A protein surface that mixes exposed aromatic rings with charged side chains and free backbone groups poses a double problem: a binder must cover the greasy parts while replacing the hydrogen bonds that the polar parts make with water. Here that surface belongs to a 2Fe-2S ferredoxin-type domain-containing protein from an Acidobacteriota bacterium.

Target sequence: MSDFYEPWEKLIRLVILGRAFEVPEKNILLRQLQYISEDIGMGRYCWNGECRYCEVHFEKPGDPTQYPGLACRVRGTDGMRLTKLAPEVRYNLSDALAAAPPEEDAPEPSPRPSTPPAD

The starting design is a 66-residue helical minibinder: SEIEKIEEELEEFIKEAAKKDKKKVNFLWGGFQEKYPEISKPGISAEKLNEFKDLFKKETDKVLNQ

The predicted pose of the binder on its target:
Amino acid sequence: MSDFYEPWEKLIRLVILGRAFEVPEKNILLRQLQYISEDIGMGRYCWNGECRYCEVHFEKPGDPTQYPGLACRVRGTDGMRLTKLAPEVRYNLSDALAAAPPEEDAPEPSPRPSTPPAD
Amino acid sequence: SEIEKIEEELEEFIKEAAKKDKKKVNFLWGGFQEKYPEISKPGISAEKLNEFKDLFKKETDKVLNQ
């Protein structure tokens, strides 16, 4: 088993600028963004909180507050909504955003990924 | 440069590996960068970057051939 592959147990909903995505639970947001967009993986992010290129603004279900955060330090949770994206993130998500359904049209996230867990 | 050549090789490996399972490879690469943020630091040596590349290729092959 790879030391770097931590399989997820389920996918959760992440909404980005009104578009719905399914992402692995229990992960930092930047890894979840990379899951849905290979362009994030080719971007120059520090993954260590030292740059601000991964900055987003977000809200959570039941909480009207808009929070700033770094995608490399914030854990994405079910129903989280990204409402503003730093330019690097917006650019690297452009194709994914264009392909994703509007939130109001999206089905519930699948409870099981196609890849089996490692246990 | 030597760094640029290694980066290009890594990118090509990721794109080729993604043909088998794009989401899994994206997730694996993200986990690798999270664990080793040094990969993205300016000034990384070519030797160190090549070690990371070889390690990632090895681990990716393990995951994709399970």
């Amino acid at each position: 088993m790879s030391d770097f592959y931590e399989p997820w147990e389920k996918l959760i909903r992440l909404v980005i600028l009104g578009r719905a995505f399914e992402v692995p639970e229990k992960n930092i947001l930047l890894r979840q963004l990379q899951y849905i967009s290979e362009d994030i993986g080719m971007g120059r992010y520090c993954w260590n909180g030292e740059c601000r290129y991964c900055e987003v603004h977000f809200e959570k279900p039941g909480d009207p507050t808009q929070y700033p955060g770094l995608a490399c330090r914030v854990r994405g949770t079910d129903g989280m909504r990204l409402t503003k994206l730093a330019p690097e993130v917006r650019y690297n998500l452009s194709d994914a955003l264009a392909a994703a359904p509007p939130e109001e049209d999206a089905p519930e996230p699948s409870p099981r990924p196609s890849t089996p867990p490692a246990d | 440069s030597e760094i640029e050549k290694i980066e290009e090789e890594l990118e090509e490996f990721i794109k080729e590996a993604a043909k088998k399972d794009k989401k899994k490879v994206n997730f694996l690469w993200g986990g690798f960068q999270e664990k080793y943020p040094e990969i993205s630091k300016p000034g990384i040596s070519a030797e160190k970057l090549n070690e990371f590349k070889d390690l990632f290729k090895k681990e990716t092959d393990k995951v994709l051939n399970q």

All structures and binding outcomes here are computed, and none has been checked by experiment. Each variant is made from the working design, the best so far, and compared with it. Residues belong to the binder unless marked as the target's.

## Variant 1

E7K/Q33K/V63I is predicted to diminish binding sharply. Position 33 trades its hydrogen bond with target Q34 for one with the backbone of target G41, while I63 still touches target Y5 and K7 has no steady partner. The cost may lie elsewhere: K22 loses its salt bridge to target E38, and N26 its hydrogen bond to the backbone of target Y35.

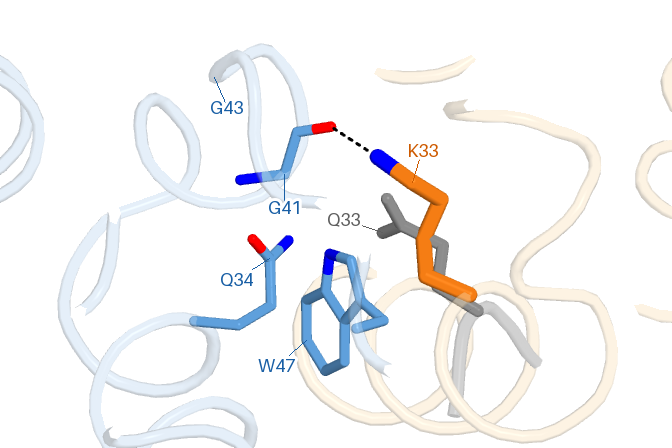
Q33K, with the old side chain in gray, the new one in orange, and target Q34, G41 and W47 in blue. Here and below, any dashes link polar atoms that lie close in one sampled model; the text follows the consensus of the predictions, so the two can differ.

## Variant 2

With E7L/K23Q/P37M, predicted binding is greatly diminished. Beforehand, K23 lies against target Y35 and P37 against target W47. The variant cannot be placed reliably on the target, so disruption of these ring contacts is only a possible cause.

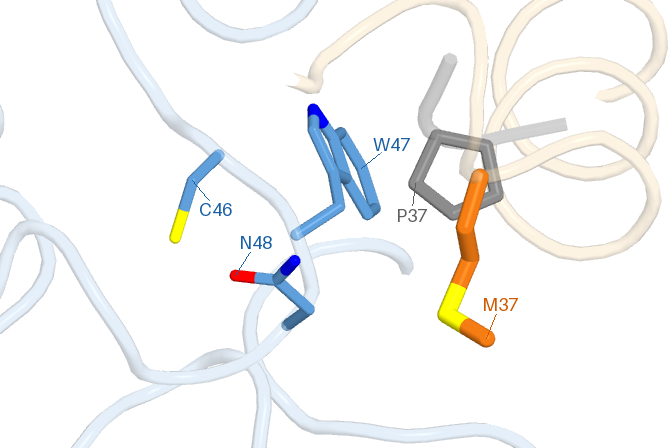
P37M beside target C46, W47 and N48.

## Variant 3

F27L/F32E/Q66S is predicted to diminish binding severely, and no dependable complex emerges. In the working design, F27 nestles among target Y5, W8, P24, N27, R31 and Y35, and F32 covers target F4. Leucine may underfill that pocket, while glutamate would put a charge against a hydrophobic ring.

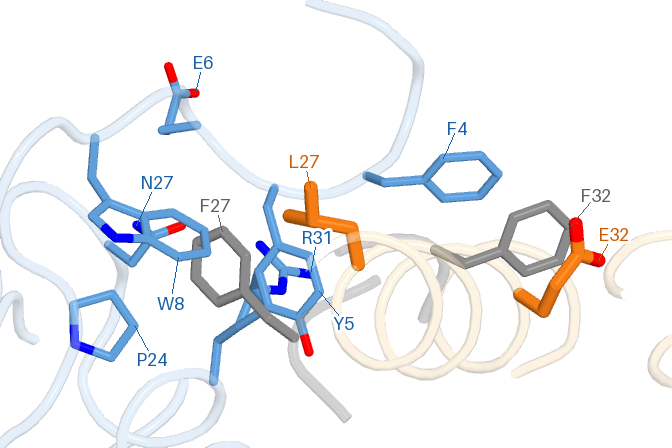
F27L and F32E with target F4, Y5, W8, P24 and R31.

## Variant 4

K23V/K35Y/E59T greatly diminishes predicted binding. The original side chains contact target Y35, F4 and S2, but their replacements have no trustworthy placement. Valine and threonine branch close to the backbone, so they may both shorten the reach and weaken their helices.

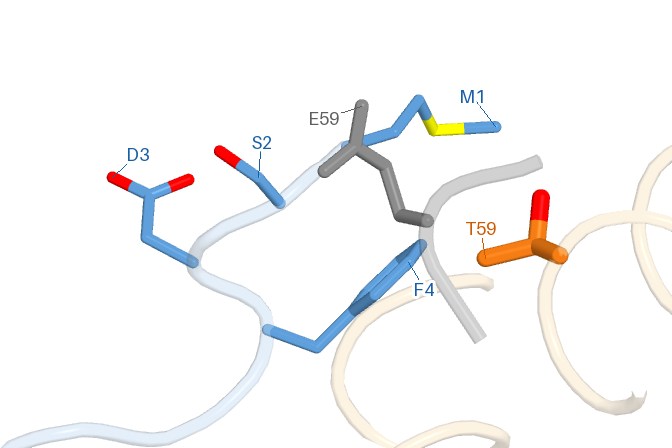
E59T near target M1, S2, D3 and F4.

## Variant 5

F32L/L55Y/D61E is predicted to boost binding and becomes the working design. Y55, on helix 3, keeps leucine's contact with target F4 and adds hydrogen bonds to the side chain and backbone of target D3. L32 still meets target F4, E61 has no steady partner, and E34 gains a salt bridge to target R31. Tyrosine's ring and hydroxyl plausibly suit this mixed patch, although its effect is not isolated.

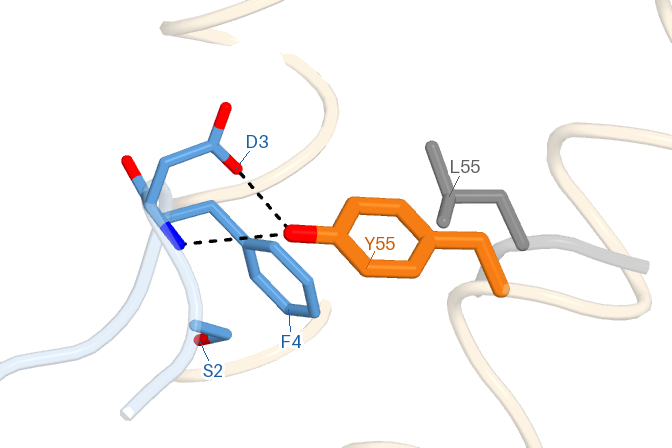
L55Y beside target S2, D3 and F4.

## Variant 6

S1G/I3V/N50Q is predicted to diminish binding. None of these positions steadily touches the target before or after, and I14 actually gains contact with target M42. The contacts do not explain the result.

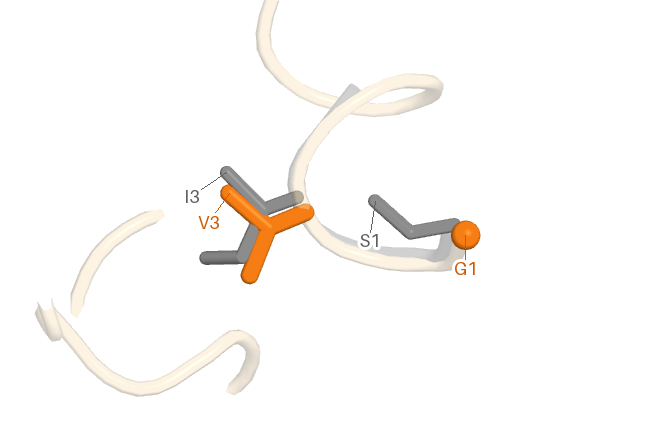
S1G and I3V, with no target residue near enough to draw.

## Variant 7

E8K/W29L/S40N boosts predicted binding, and all three mutations are carried forward. Where serine only grazes the target, the longer N40 hydrogen-bonds to the backbone of target Y45. This may offset two losses: L29 cannot make tryptophan's hydrogen bond to the backbone of target G41, and P37 eases away from target W47. Position 8 stays outside the interface.

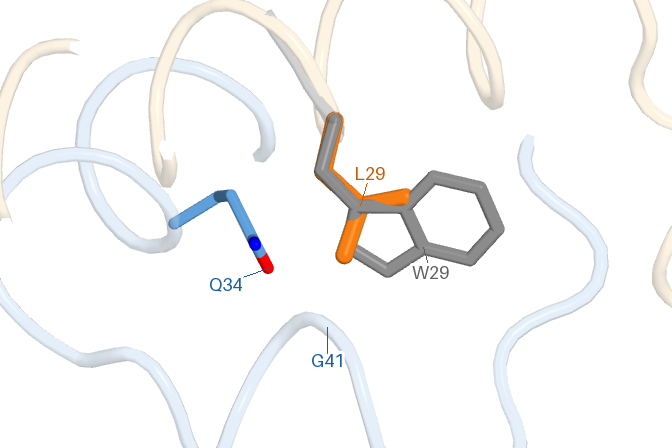
W29L near target Q34 and G41.

## Variant 8

Predicted binding is sharply diminished by L28I/L32F/Y55E. E55 gives up tyrosine's hydrogen bonds to target M1 and D3, and its charge may be repelled by that aspartate. I28 keeps target Y5 but loses target F4, which position 32 still touches. N40 also loses its hydrogen bond to the target backbone.

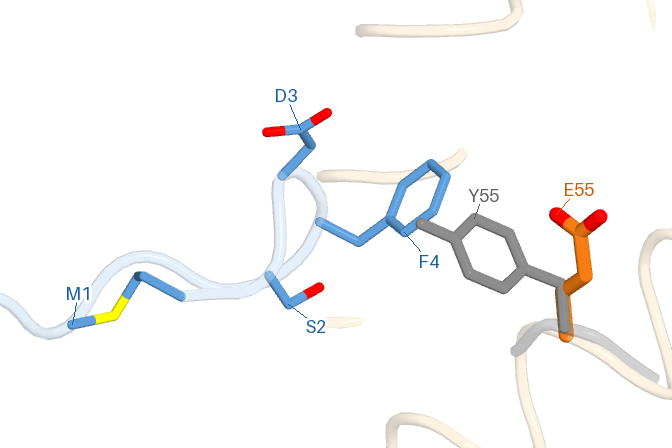
Y55E with target M1, S2, D3 and F4.

## Variant 9

K22P/E34P/Y36T is predicted to diminish binding drastically, leaving no credible bound arrangement. It removes the side chains that form salt bridges with target E38 and R31, along with the tyrosine that hydrogen-bonds to target D3. Prolines lack a backbone NH and may also distort helix 2.

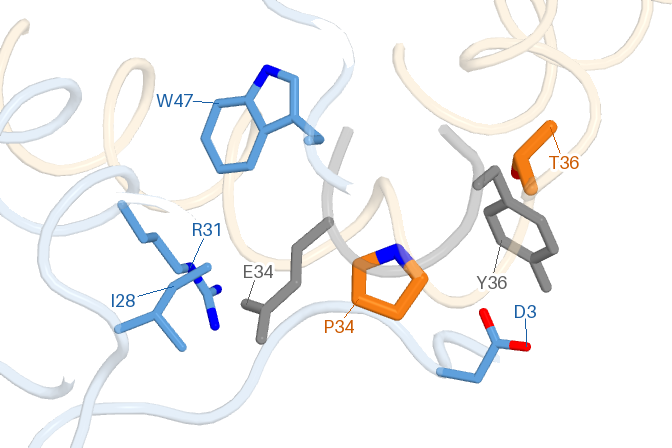
E34P and Y36T laid onto the earlier design's pose, with target D3, I28, R31 and W47.

## Variant 10

L28F/E34Q/E59T strongly diminishes predicted binding. Neutral Q34 still rests against target I28 and W47 but loses the salt bridge to target R31. F28 no longer meets target F4, and T59 only brushes it. Lost charge pairing and poorer coverage of that ring probably both contribute.

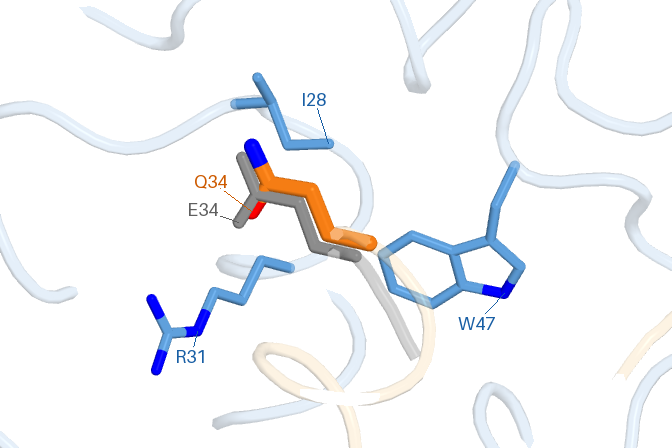
E34Q beside target I28, R31 and W47.

## Variant 11

For K22H/F27R/K35V, the prediction is greatly diminished binding, with no reliable docking. Arginine would bring a charge into the largely aromatic pocket that holds F27, next to the like charge of target R31. The lysines that contact target E38 and D3 are also gone.

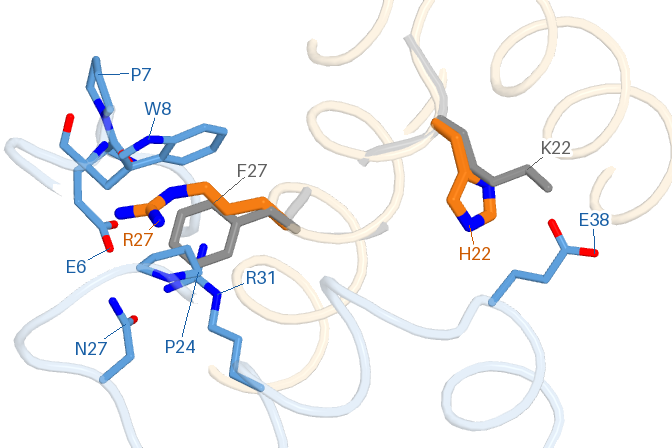
F27R and K22H laid onto the earlier design's pose, with target W8, P24, R31 and E38.

## Variant 12

K22H/F27Y/L28K is predicted to diminish binding severely, and the bound geometry is uncertain. The pocket around F27 may lack room for a hydroxyl. Equally, the cause could be placing lysine against target F4 and Y5, or removing the lysine paired with target E38.

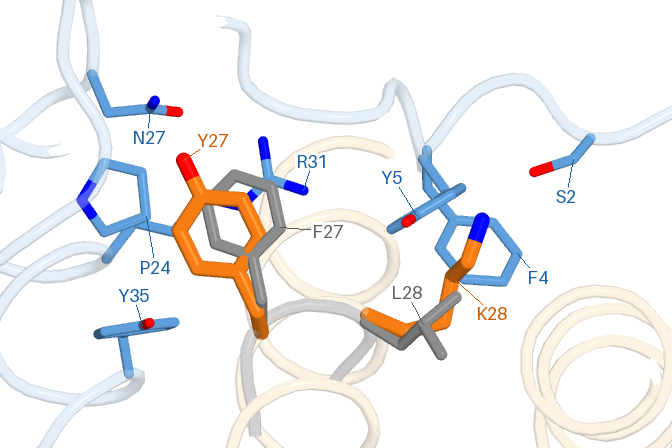
F27Y and L28K laid onto the earlier design's pose, with target F4, Y5, P24, R31 and Y35.

## Variant 13

K22Q/L32I/E59K diminishes predicted binding by a wide margin. K59 gains a salt bridge to target D3, but K35 and Y36 lose their contacts with that residue. Q22 forfeits the salt bridge to target E38, while I32 stays against target F4. The new charge pair may simply displace existing partners.

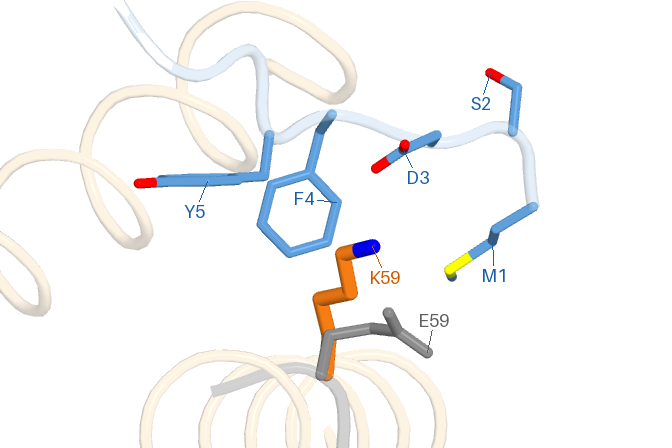
E59K near target S2, D3, F4 and Y5.

## Variant 14

N26D/L29Y/G31F is predicted to diminish binding greatly and yields no convincing complex. The N26 amide hydrogen-bonds to the backbone of target Q34 and Y35; aspartate cannot donate such bonds and would sit near acidic target E38. Large rings at 29 and 31, where contact had been light, may add crowding.

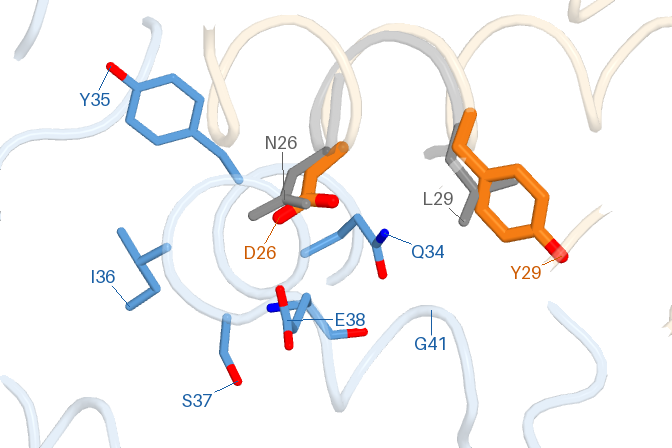
N26D and L29Y laid onto the earlier design's pose, with target Q34, Y35, E38 and G41.

## Variant 15

With F27Y/E34W/P37E, predicted binding is heavily diminished. The new contacts cannot be read with confidence. Plausible causes include a hydroxyl in the pocket around F27 and the loss of the glutamate that pairs with target R31.

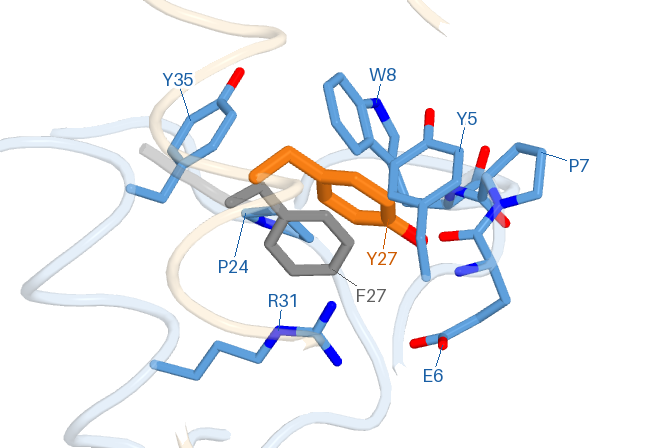
F27Y laid onto the earlier design's pose, with target Y5, W8, P24, R31 and Y35.

## Variant 16

K24Y/L32I/Y55L is predicted to diminish binding steeply. Y24 gains contact with target Y5 and W8, and I32 and L55 both touch target F4. However, leucine cannot replace the hydrogen bonds from Y55 to target M1 and D3, L28 leaves target Y5, and E34 loses its salt bridge. The added aromatic contact apparently fails to compensate.

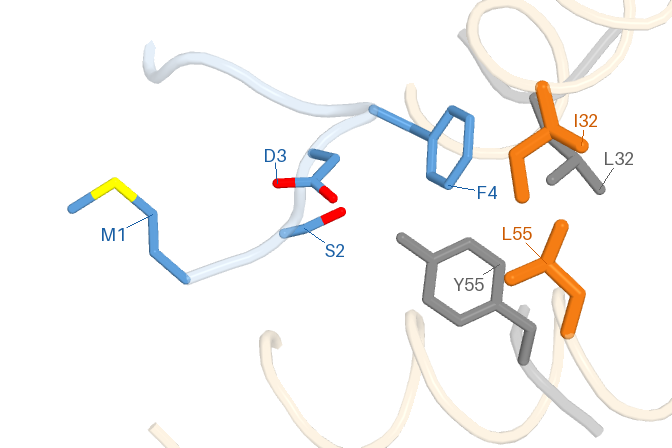
Y55L and L32I with target M1, S2, D3 and F4.

## What the predictions favor

The best design overall is variant 7, which carries E8K/W29L/F32L/S40N/L55Y/D61E relative to the start: SEIEKIEKELEEFIKEAAKKDKKKVNFLLGGLQEKYPEINKPGISAEKLNEFKDYFKKETEKVLNQ

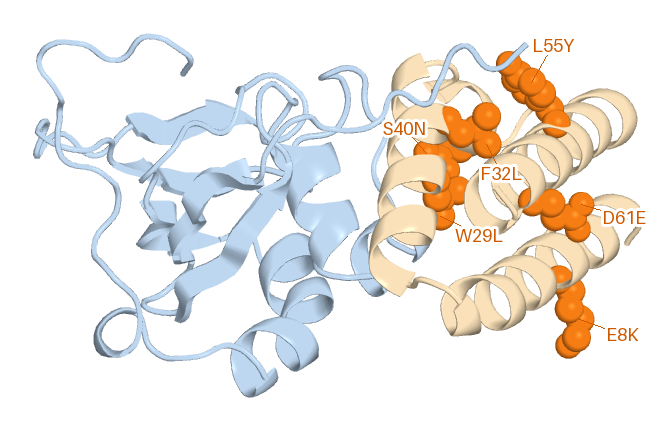
The final complex, with the target in pale blue, the binder in pale orange and the side chains that differ from the start as orange spheres.

Because mutations come in groups, preferences at single positions remain inferences. Helix 2 carries most of the modelled interface. There the predictions favor phenylalanine at 27 for the target's aromatic pocket, asparagine at 26 to bond with the target backbone, and leucines at 28 and 32 against target F4. Opposite charges flank this core, with K22 facing target E38 and E34 facing target R31.

At the edges, they favor side chains that can hydrogen-bond: tyrosine at 55 to cover target F4 while reaching target M1 and D3, tyrosine at 36 for target D3, and asparagine at 40 for the backbone of target Y45.

They disfavor variants that replace F27, even with tyrosine, put charges at 28, 32 or 55, break either salt bridge, swap E59 for threonine or lysine, or add prolines to helix 2. A new contact seems to offer little when established ones are lost along with it.